# A helical minibinder against a response regulatory domain

The target is a bacterial response regulatory domain-containing protein.

Target sequence: MSTTKSVKQILIVEDDRPMARALELKLNNSGFAAKAVNDGEEALMELEKNKYDLMLLDLVMPKLDGFGVMSALRTKKIKIPIIVSSNLSQESDVVRAKSLGAVDYFIKSDTPISEVVTHVKKILGI

Starting binder, 64 residues: NFFEILKRLKKRFGGSSAFREAVRRFRKMLAELSGGDGEEAEAKKEAALEELIKFLVDYLDSDQ

A model of the two together, with the target as the first chain:
Amino acid sequence: MSTTKSVKQILIVEDDRPMARALELKLNNSGFAAKAVNDGEEALMELEKNKYDLMLLDLVMPKLDGFGVMSALRTKKIKIPIIVSSNLSQESDVVRAKSLGAVDYFIKSDTPISEVVTHVKKILGI
Amino acid sequence: NFFEILKRLKKRFGGSSAFREAVRRFRKMLAELSGGDGEEAEAKKEAALEELIKFLVDYLDSDQ
Repeated sequence: MSTTKSVKQILIVEDDRPMARALELKLNNSGFAAKAVNDGEEALMELEKNKYDLMLLDLVMPKLDGFGVMSALRTKKIKIPIIVSSNLSQESDVVRAKSLGAVDYFIKSDTPISEVVTHVKKILGI
Repeated sequence: NFFEILKRLKKRFGGSSAFREAVRRFRKMLAELSGGDGEEAEAKKEAALEELIKFLVDYLDSDQ
């Protein structure tokens, strides 16, 4: 069976709905099956209902923030690669995100959407 | 509201002649929706935003 038919499932967690949609479309056009949710509580519900190969996670969100999502996943023992995408640029934010399990971290304002696809492919080994 | 959305889109897609054309088309679509009322008008505005985003993504894909 060709691996080109194995579609990787990407969960996008981003409260900026137009940006979430743009990421979703870009990833879908790049050969992924992407779905966007707009807060951390929705992210947790979605991860319990469906299997995903990778999560793109914003840190600054209403209700449950990205750090809260990562902490909750540890408690629930849900293991998926997490790429953090945030405008928080302090070294302490990066260290904390990685200590909670993030495998990559990029600054949204410095990262064009096309570069996000490159990060996703790198983490997934494609 | 839409102004702020367009600023964020410009930041993530880059400011180009294609982006400016996409915004012009979007504003034209919004102007054509001014005759609608209530929920239908809002749905059409969301559809216009969706079309803008699709255009920008398609442009990015074709430019690469």

All structures and binding effects described here are computed predictions, not measurements.

The site combines a helical surface of the target, from Pro18 to Asn29, with nearby Asp16 and the stretch around Ile113. The binder's first helix and the following loop meet target Asp16, Pro18, Met19 and Ile113, while its third helix lies along target Arg21, Ala22, Leu25 and Lys26. Each mutant derives from the current lead, the best design so far, and replaces it only if predicted to bind better.

## The Asp16 contact and the supporting scaffold

Relative to the starting design, Arg8Glu + Leu33Lys makes the predicted interaction weaker. Binder Arg8 forms a salt bridge with target Asp16 and rests against Met19, whereas binder Leu33 has no steady contact. Glutamate would set one acid against another, a plausible cause, but the mutant has no reliable binding pose and neither change is isolated.

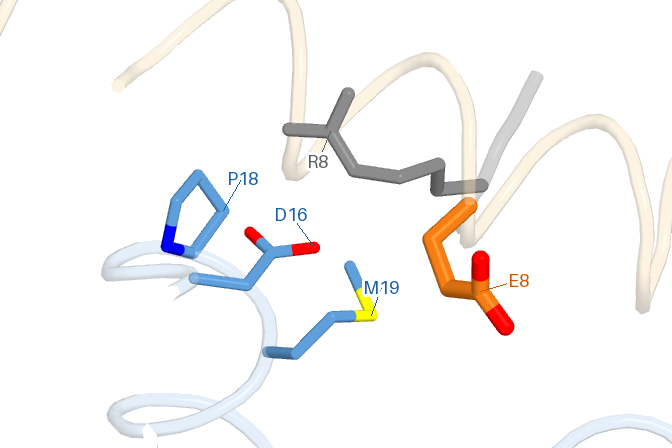
Arg8Glu on the earlier pose, with the old side chain gray, the new one orange, and target Asp16, Pro18 and Met19 blue. Here and below, any dashes link polar atoms that lie close in one sampled model; the text goes by what most predictions agree on, which may be fewer bonds.

The predicted outcome of Arg8His + Val57Leu is a loss of binding. Histidine is shorter than arginine and mostly neutral, so it probably pairs poorly with target Asp16. Leucine may also fit less well where binder Val57 meets target Leu25 and Lys26. The pose is too uncertain to tell.

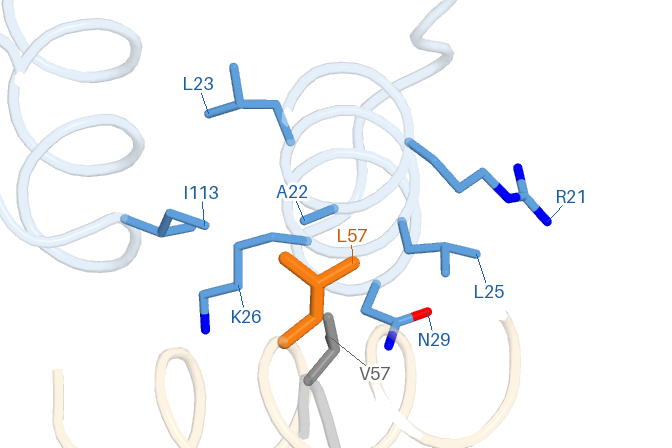
Val57Leu on the earlier pose, near target Ala22, Leu25 and Lys26.

If Gly36Asp is introduced, binding is predicted to improve, and this mutant becomes the current lead. Neither residue at this binder loop position steadily touches the target, so the contacts do not explain the gain.

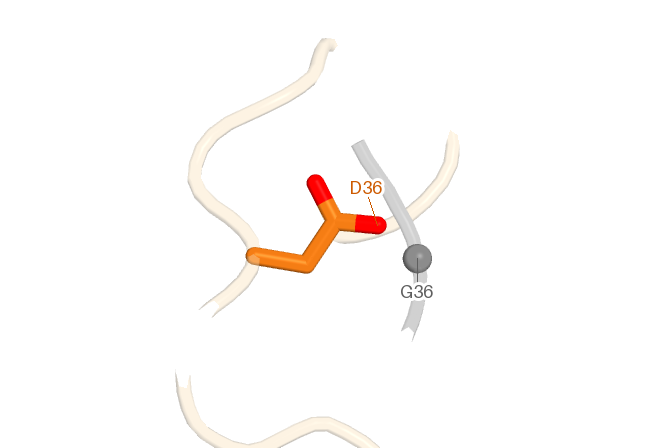
Gly36Asp, with the old binder laid onto the new pose and no target residue nearby.

When Arg8Phe is introduced, predicted binding declines sharply. No dependable pose emerges, but an aromatic ring cannot replace the salt bridge to target Asp16. This single change suggests that the charge pair matters.

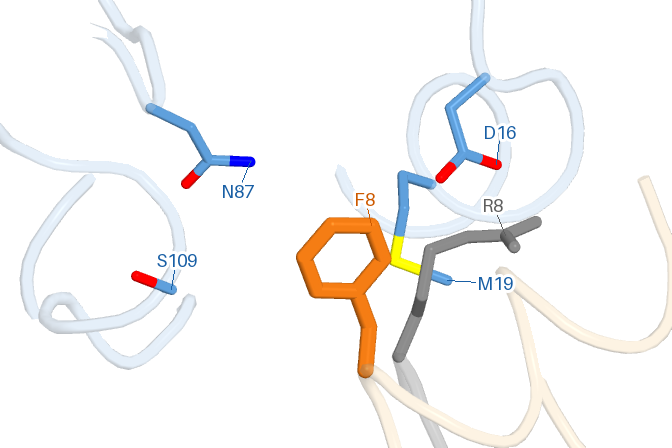
Arg8Phe on the earlier pose, near target Asp16 and Met19.

## The surface around Met19 and Ile113

Relative to the current lead, Ile5Leu + Lys11Asn + Arg12Glu + Ile53Tyr makes the predicted interaction far weaker. Binder Ile5 rests on target Pro18, binder Lys11 grazes target Ser109, and binder Ile53 covers target Pro18, Arg21 and Ala22. Binder Arg12 hydrogen-bonds to the target backbone at Lys108 and Thr111. Glutamate lacks its side-chain donors and tyrosine may crowd the helix, but the pose is unresolved and the causes cannot be separated.

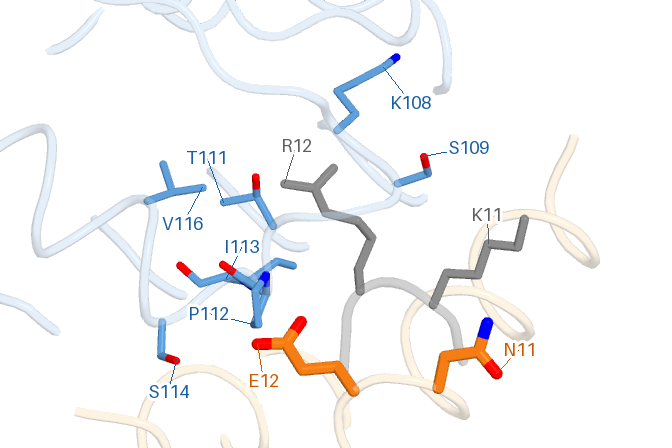
Arg12Glu and Lys11Asn on the earlier pose, near target Lys108, Ser109, Thr111 and Ile113.

The outcome of Arg12Tyr is a predicted gain in binding, and the change is kept. Tyrosine gives up the hydrogen bonds to target Lys108 and Thr111 but lies against target Met19, Leu23 and Ile113. The bond between the binder's main chain and that of target Ile113 persists. Added hydrophobic contact appears to outweigh the lost polar bonds.

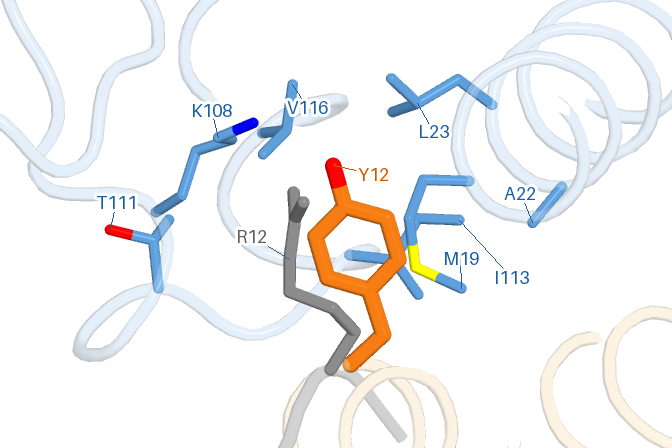
Arg12Tyr among target Met19, Leu23 and Ile113.

If Tyr12Arg + Leu60Asp is introduced, binding is expected to improve, giving a new lead. Arginine recovers its bonds to the target backbone at Lys108 and Thr111. Binder Leu60 only brushes target Lys26 and Ile113, whereas aspartate forms a salt bridge with that lysine. Only Leu60Asp distinguishes this mutant from the earlier Gly36Asp lead, so it earns the credit for that net gain, probably through the new charge pair.

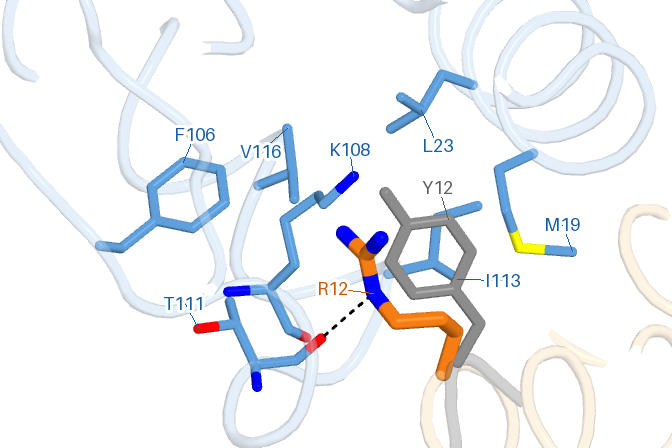
Tyr12Arg beside target Met19, Lys108, Thr111 and Ile113.

## The target helix from Pro18 to Asn29

When Lys44Arg is introduced, predicted binding holds steady, and the current lead stays. Neither side chain has a lasting target contact. Elsewhere, binder Leu49 loses touch with target Pro18, at no evident cost.

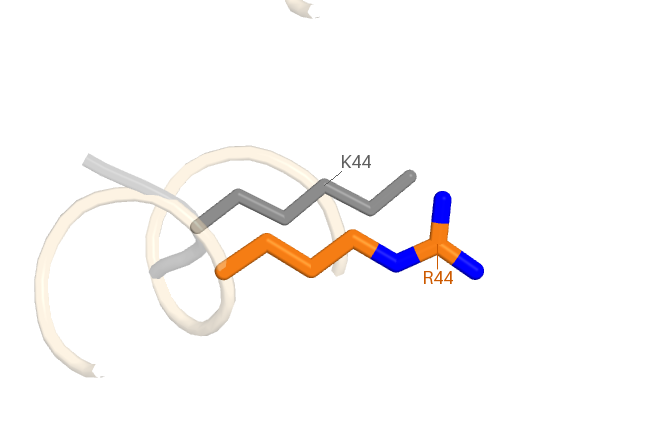
Lys44Arg, with no target residue close enough to draw.

Relative to the current lead, Ile5Val + Leu9Gln + Phe13Arg + Leu49Gly makes the modelled interaction much weaker. Binder Ile5 and Leu49 cover target Pro18, binder Leu9 meets target Met19, and binder Phe13 sits on target Ala22 and Ile113. Making these residues smaller or polar probably dismantles a hydrophobic patch, and the mutant cannot be placed with confidence.

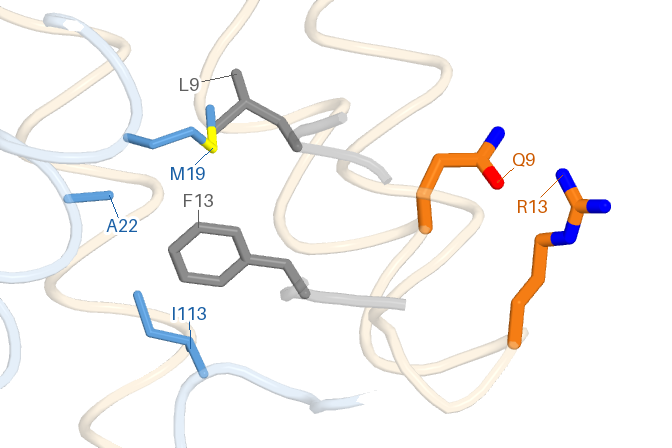
Phe13Arg and Leu9Gln on the earlier pose, near target Met19, Ala22 and Ile113.

The predicted outcome of Leu49Pro + Glu50Leu + Lys54Arg + Asp60Glu is a large loss of binding. With no trustworthy pose, several causes remain possible. Proline may distort the binder helix beside target Pro18, and leucine cannot keep binder Glu50's salt bridge to target Arg21. Binder position 54 stays positive near that same arginine, while the acid facing target Lys26 grows longer.

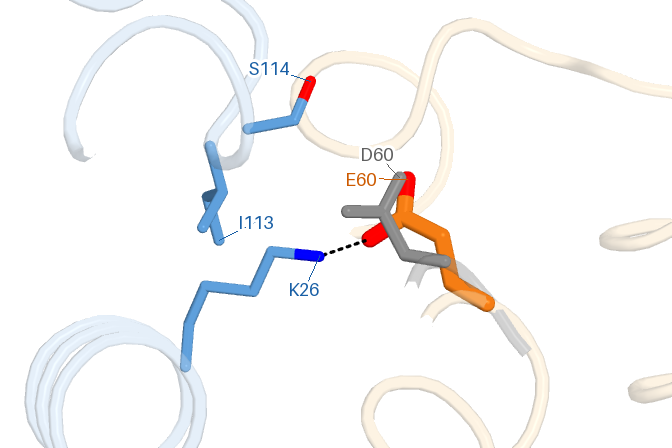
Asp60Glu near target Lys26, Ile113 and Ser114.

If Arg12Ile + Lys54Glu + Val57Phe + Asp61Ala is introduced, binding is predicted to weaken greatly. Lys54Glu might relieve repulsion from target Arg21, but isoleucine lacks arginine's side-chain hydrogen bonds, and phenylalanine may crowd target Leu25 and Lys26. Alanine also forfeits binder Asp61's polar links to target Lys26 and Asn29. The pose is uncertain, as is each change's share.

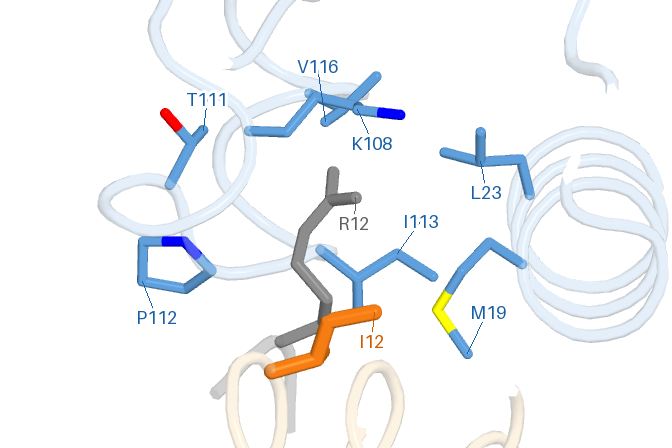
Arg12Ile on the earlier pose, near target Met19, Lys108, Thr111 and Ile113.

## The Ser109 rim and beyond

When Lys11Arg is introduced, computed binding holds steady, so the change is not kept. Both long, positive side chains lean on target Ser109, apparently serving equally well.

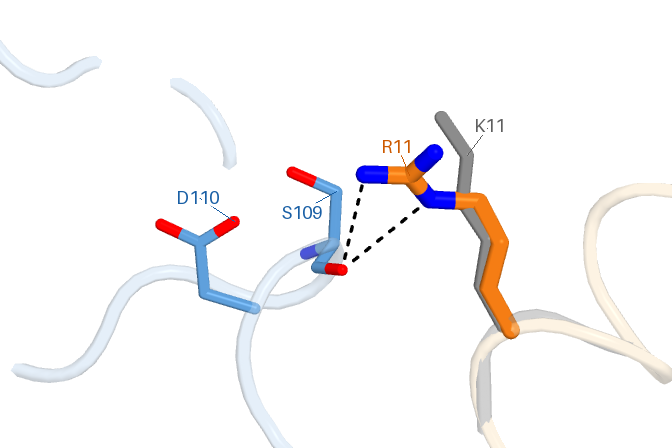
Lys11Arg beside target Ser109 and Asp110.

Relative to the current lead, Met29Leu makes the predicted interaction neither stronger nor weaker. This position in the binder's second helix makes no steady target contact before or after.

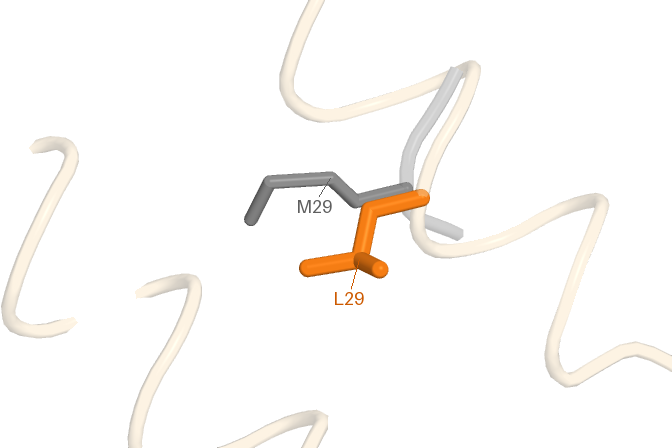
Met29Leu, with no target residue in range.

The outcome of Phe3Tyr is no real change in predicted binding. Although it belongs to the binder's first helix, the ring has no persistent target partner, with or without the hydroxyl.

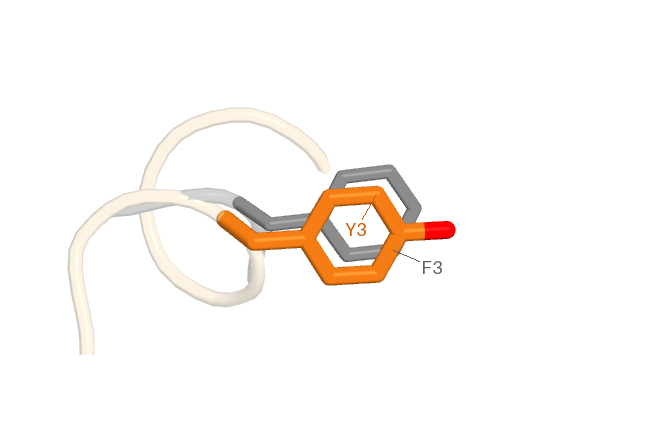
Phe3Tyr, with no target residue nearby.

## From Lys26 back toward Asp16

If Asp60Tyr is introduced, binding is expected to weaken severely. Tyrosine cannot form the salt bridge to target Lys26, and no convincing pose is found. Since earlier leads tolerate neutral leucine here, the ring's bulk may add to the cost of losing the charge.

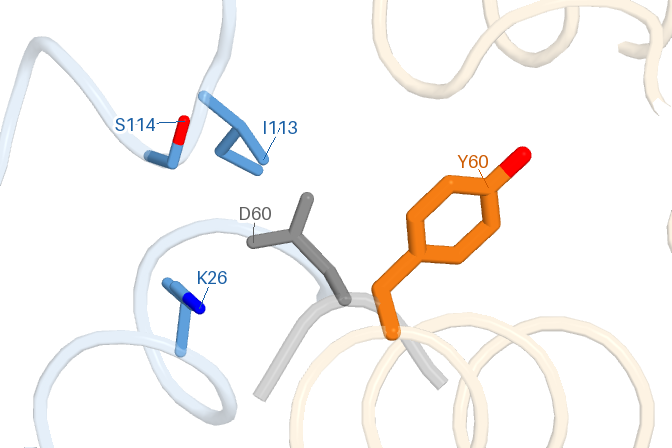
Asp60Tyr near target Lys26, Ile113 and Ser114.

When Phe13Trp is introduced, predicted binding declines steeply. Phenylalanine fits against target Ala22 and Ile113, whereas the mutant has no reliable placement. Both residues are aromatic, which suggests a limit on size or shape.

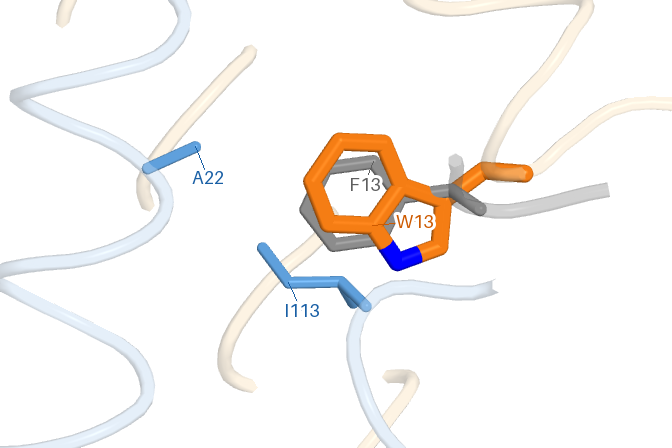
Phe13Trp on the earlier pose, beside target Ala22 and Ile113.

Relative to the current lead, Ile5Thr + Phe19Ser + Ser34Ala + Phe55Val makes the predicted interaction stronger, and all four changes carry forward. Only position 5 steadily touches the target, at Pro18 both before and after. Elsewhere, binder Arg12 gains packing against target Thr111 and Ile113, binder Val57 reaches target Ala22, and binder Asp61 loses its hydrogen bond to target Asn29. The binder may sit slightly differently, but no single change can be credited.

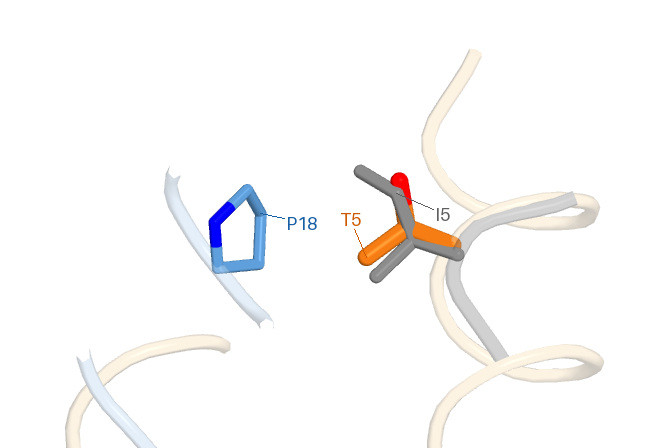
Ile5Thr beside target Pro18.

The computed outcome of Val57Met + Asp61Glu is a large loss of binding. Binder Val57 nestles among target Ala22, Leu25 and Lys26, while binder Asp61 now has no steady partner. The longer methionine may fit poorly, although the paired change and doubtful pose leave this unproven.

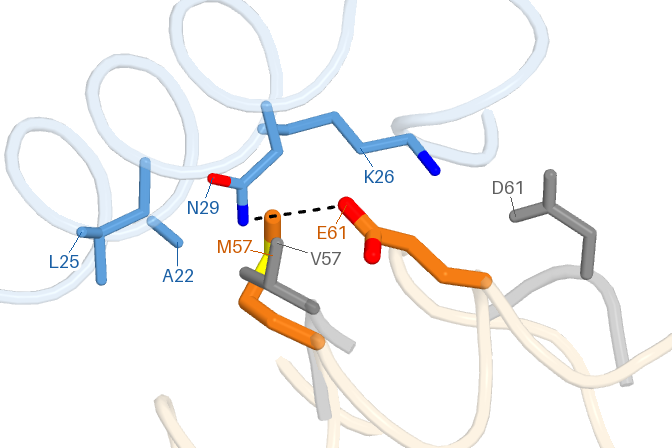
Val57Met and Asp61Glu near target Ala22, Leu25, Lys26 and Asn29.

If Thr5Ile + Arg8Glu is introduced, binding is predicted to weaken. Isoleucine keeps the contact with target Pro18, but glutamate loses the salt bridge to target Asp16 and merely skims Met19. Binder Val57 also parts from target Ala22. Charge reversal is the likelier cause, consistent with the other replacements of Arg8.

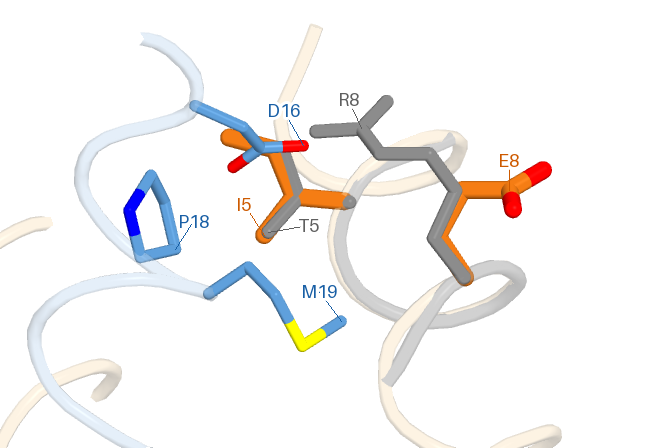
Thr5Ile and Arg8Glu near target Asp16, Pro18 and Met19.

## The interface as a whole

The best design carries Ile5Thr + Phe19Ser + Ser34Ala + Gly36Asp + Phe55Val + Leu60Asp and is predicted to bind far better than the start, in a confidently modelled pose.

Final binder: NFFETLKRLKKRFGGSSASREAVRRFRKMLAELAGDDGEEAEAKKEAALEELIKVLVDYDDSDQ

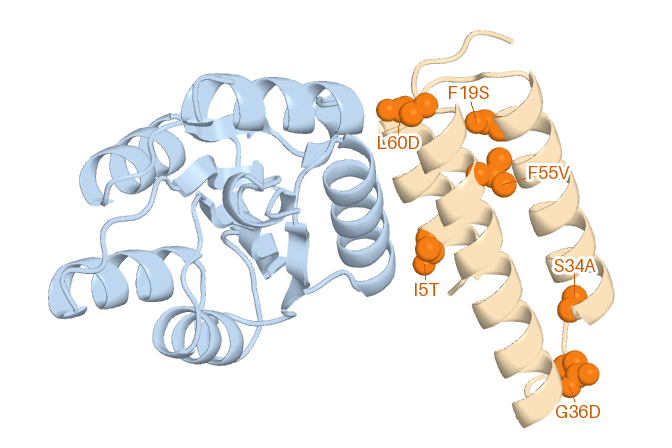
The final complex, with the target pale blue, the binder pale orange, and side chains that differ from the start as orange spheres.

The predictions favor a closely fitted hydrophobic center, with binder Leu9, Phe13, Leu49, Ile53 and Val57 covering target Pro18, Met19, Ala22, Leu25 and Ile113. Threonine or isoleucine serves at binder position 5. Position 12 accepts either arginine, which bonds to the target backbone, or tyrosine, which covers nonpolar side chains.

Around that center they favor complementary charges: binder Arg8 for target Asp16, binder Asp60 for target Lys26 and, less directly tested, binder Glu50 for target Arg21. They disfavor removing the positive charge at position 8, tryptophan at 13 and tyrosine at 60. Combined changes also caution against enlarging Val57 or stripping the center of its hydrophobic side chains.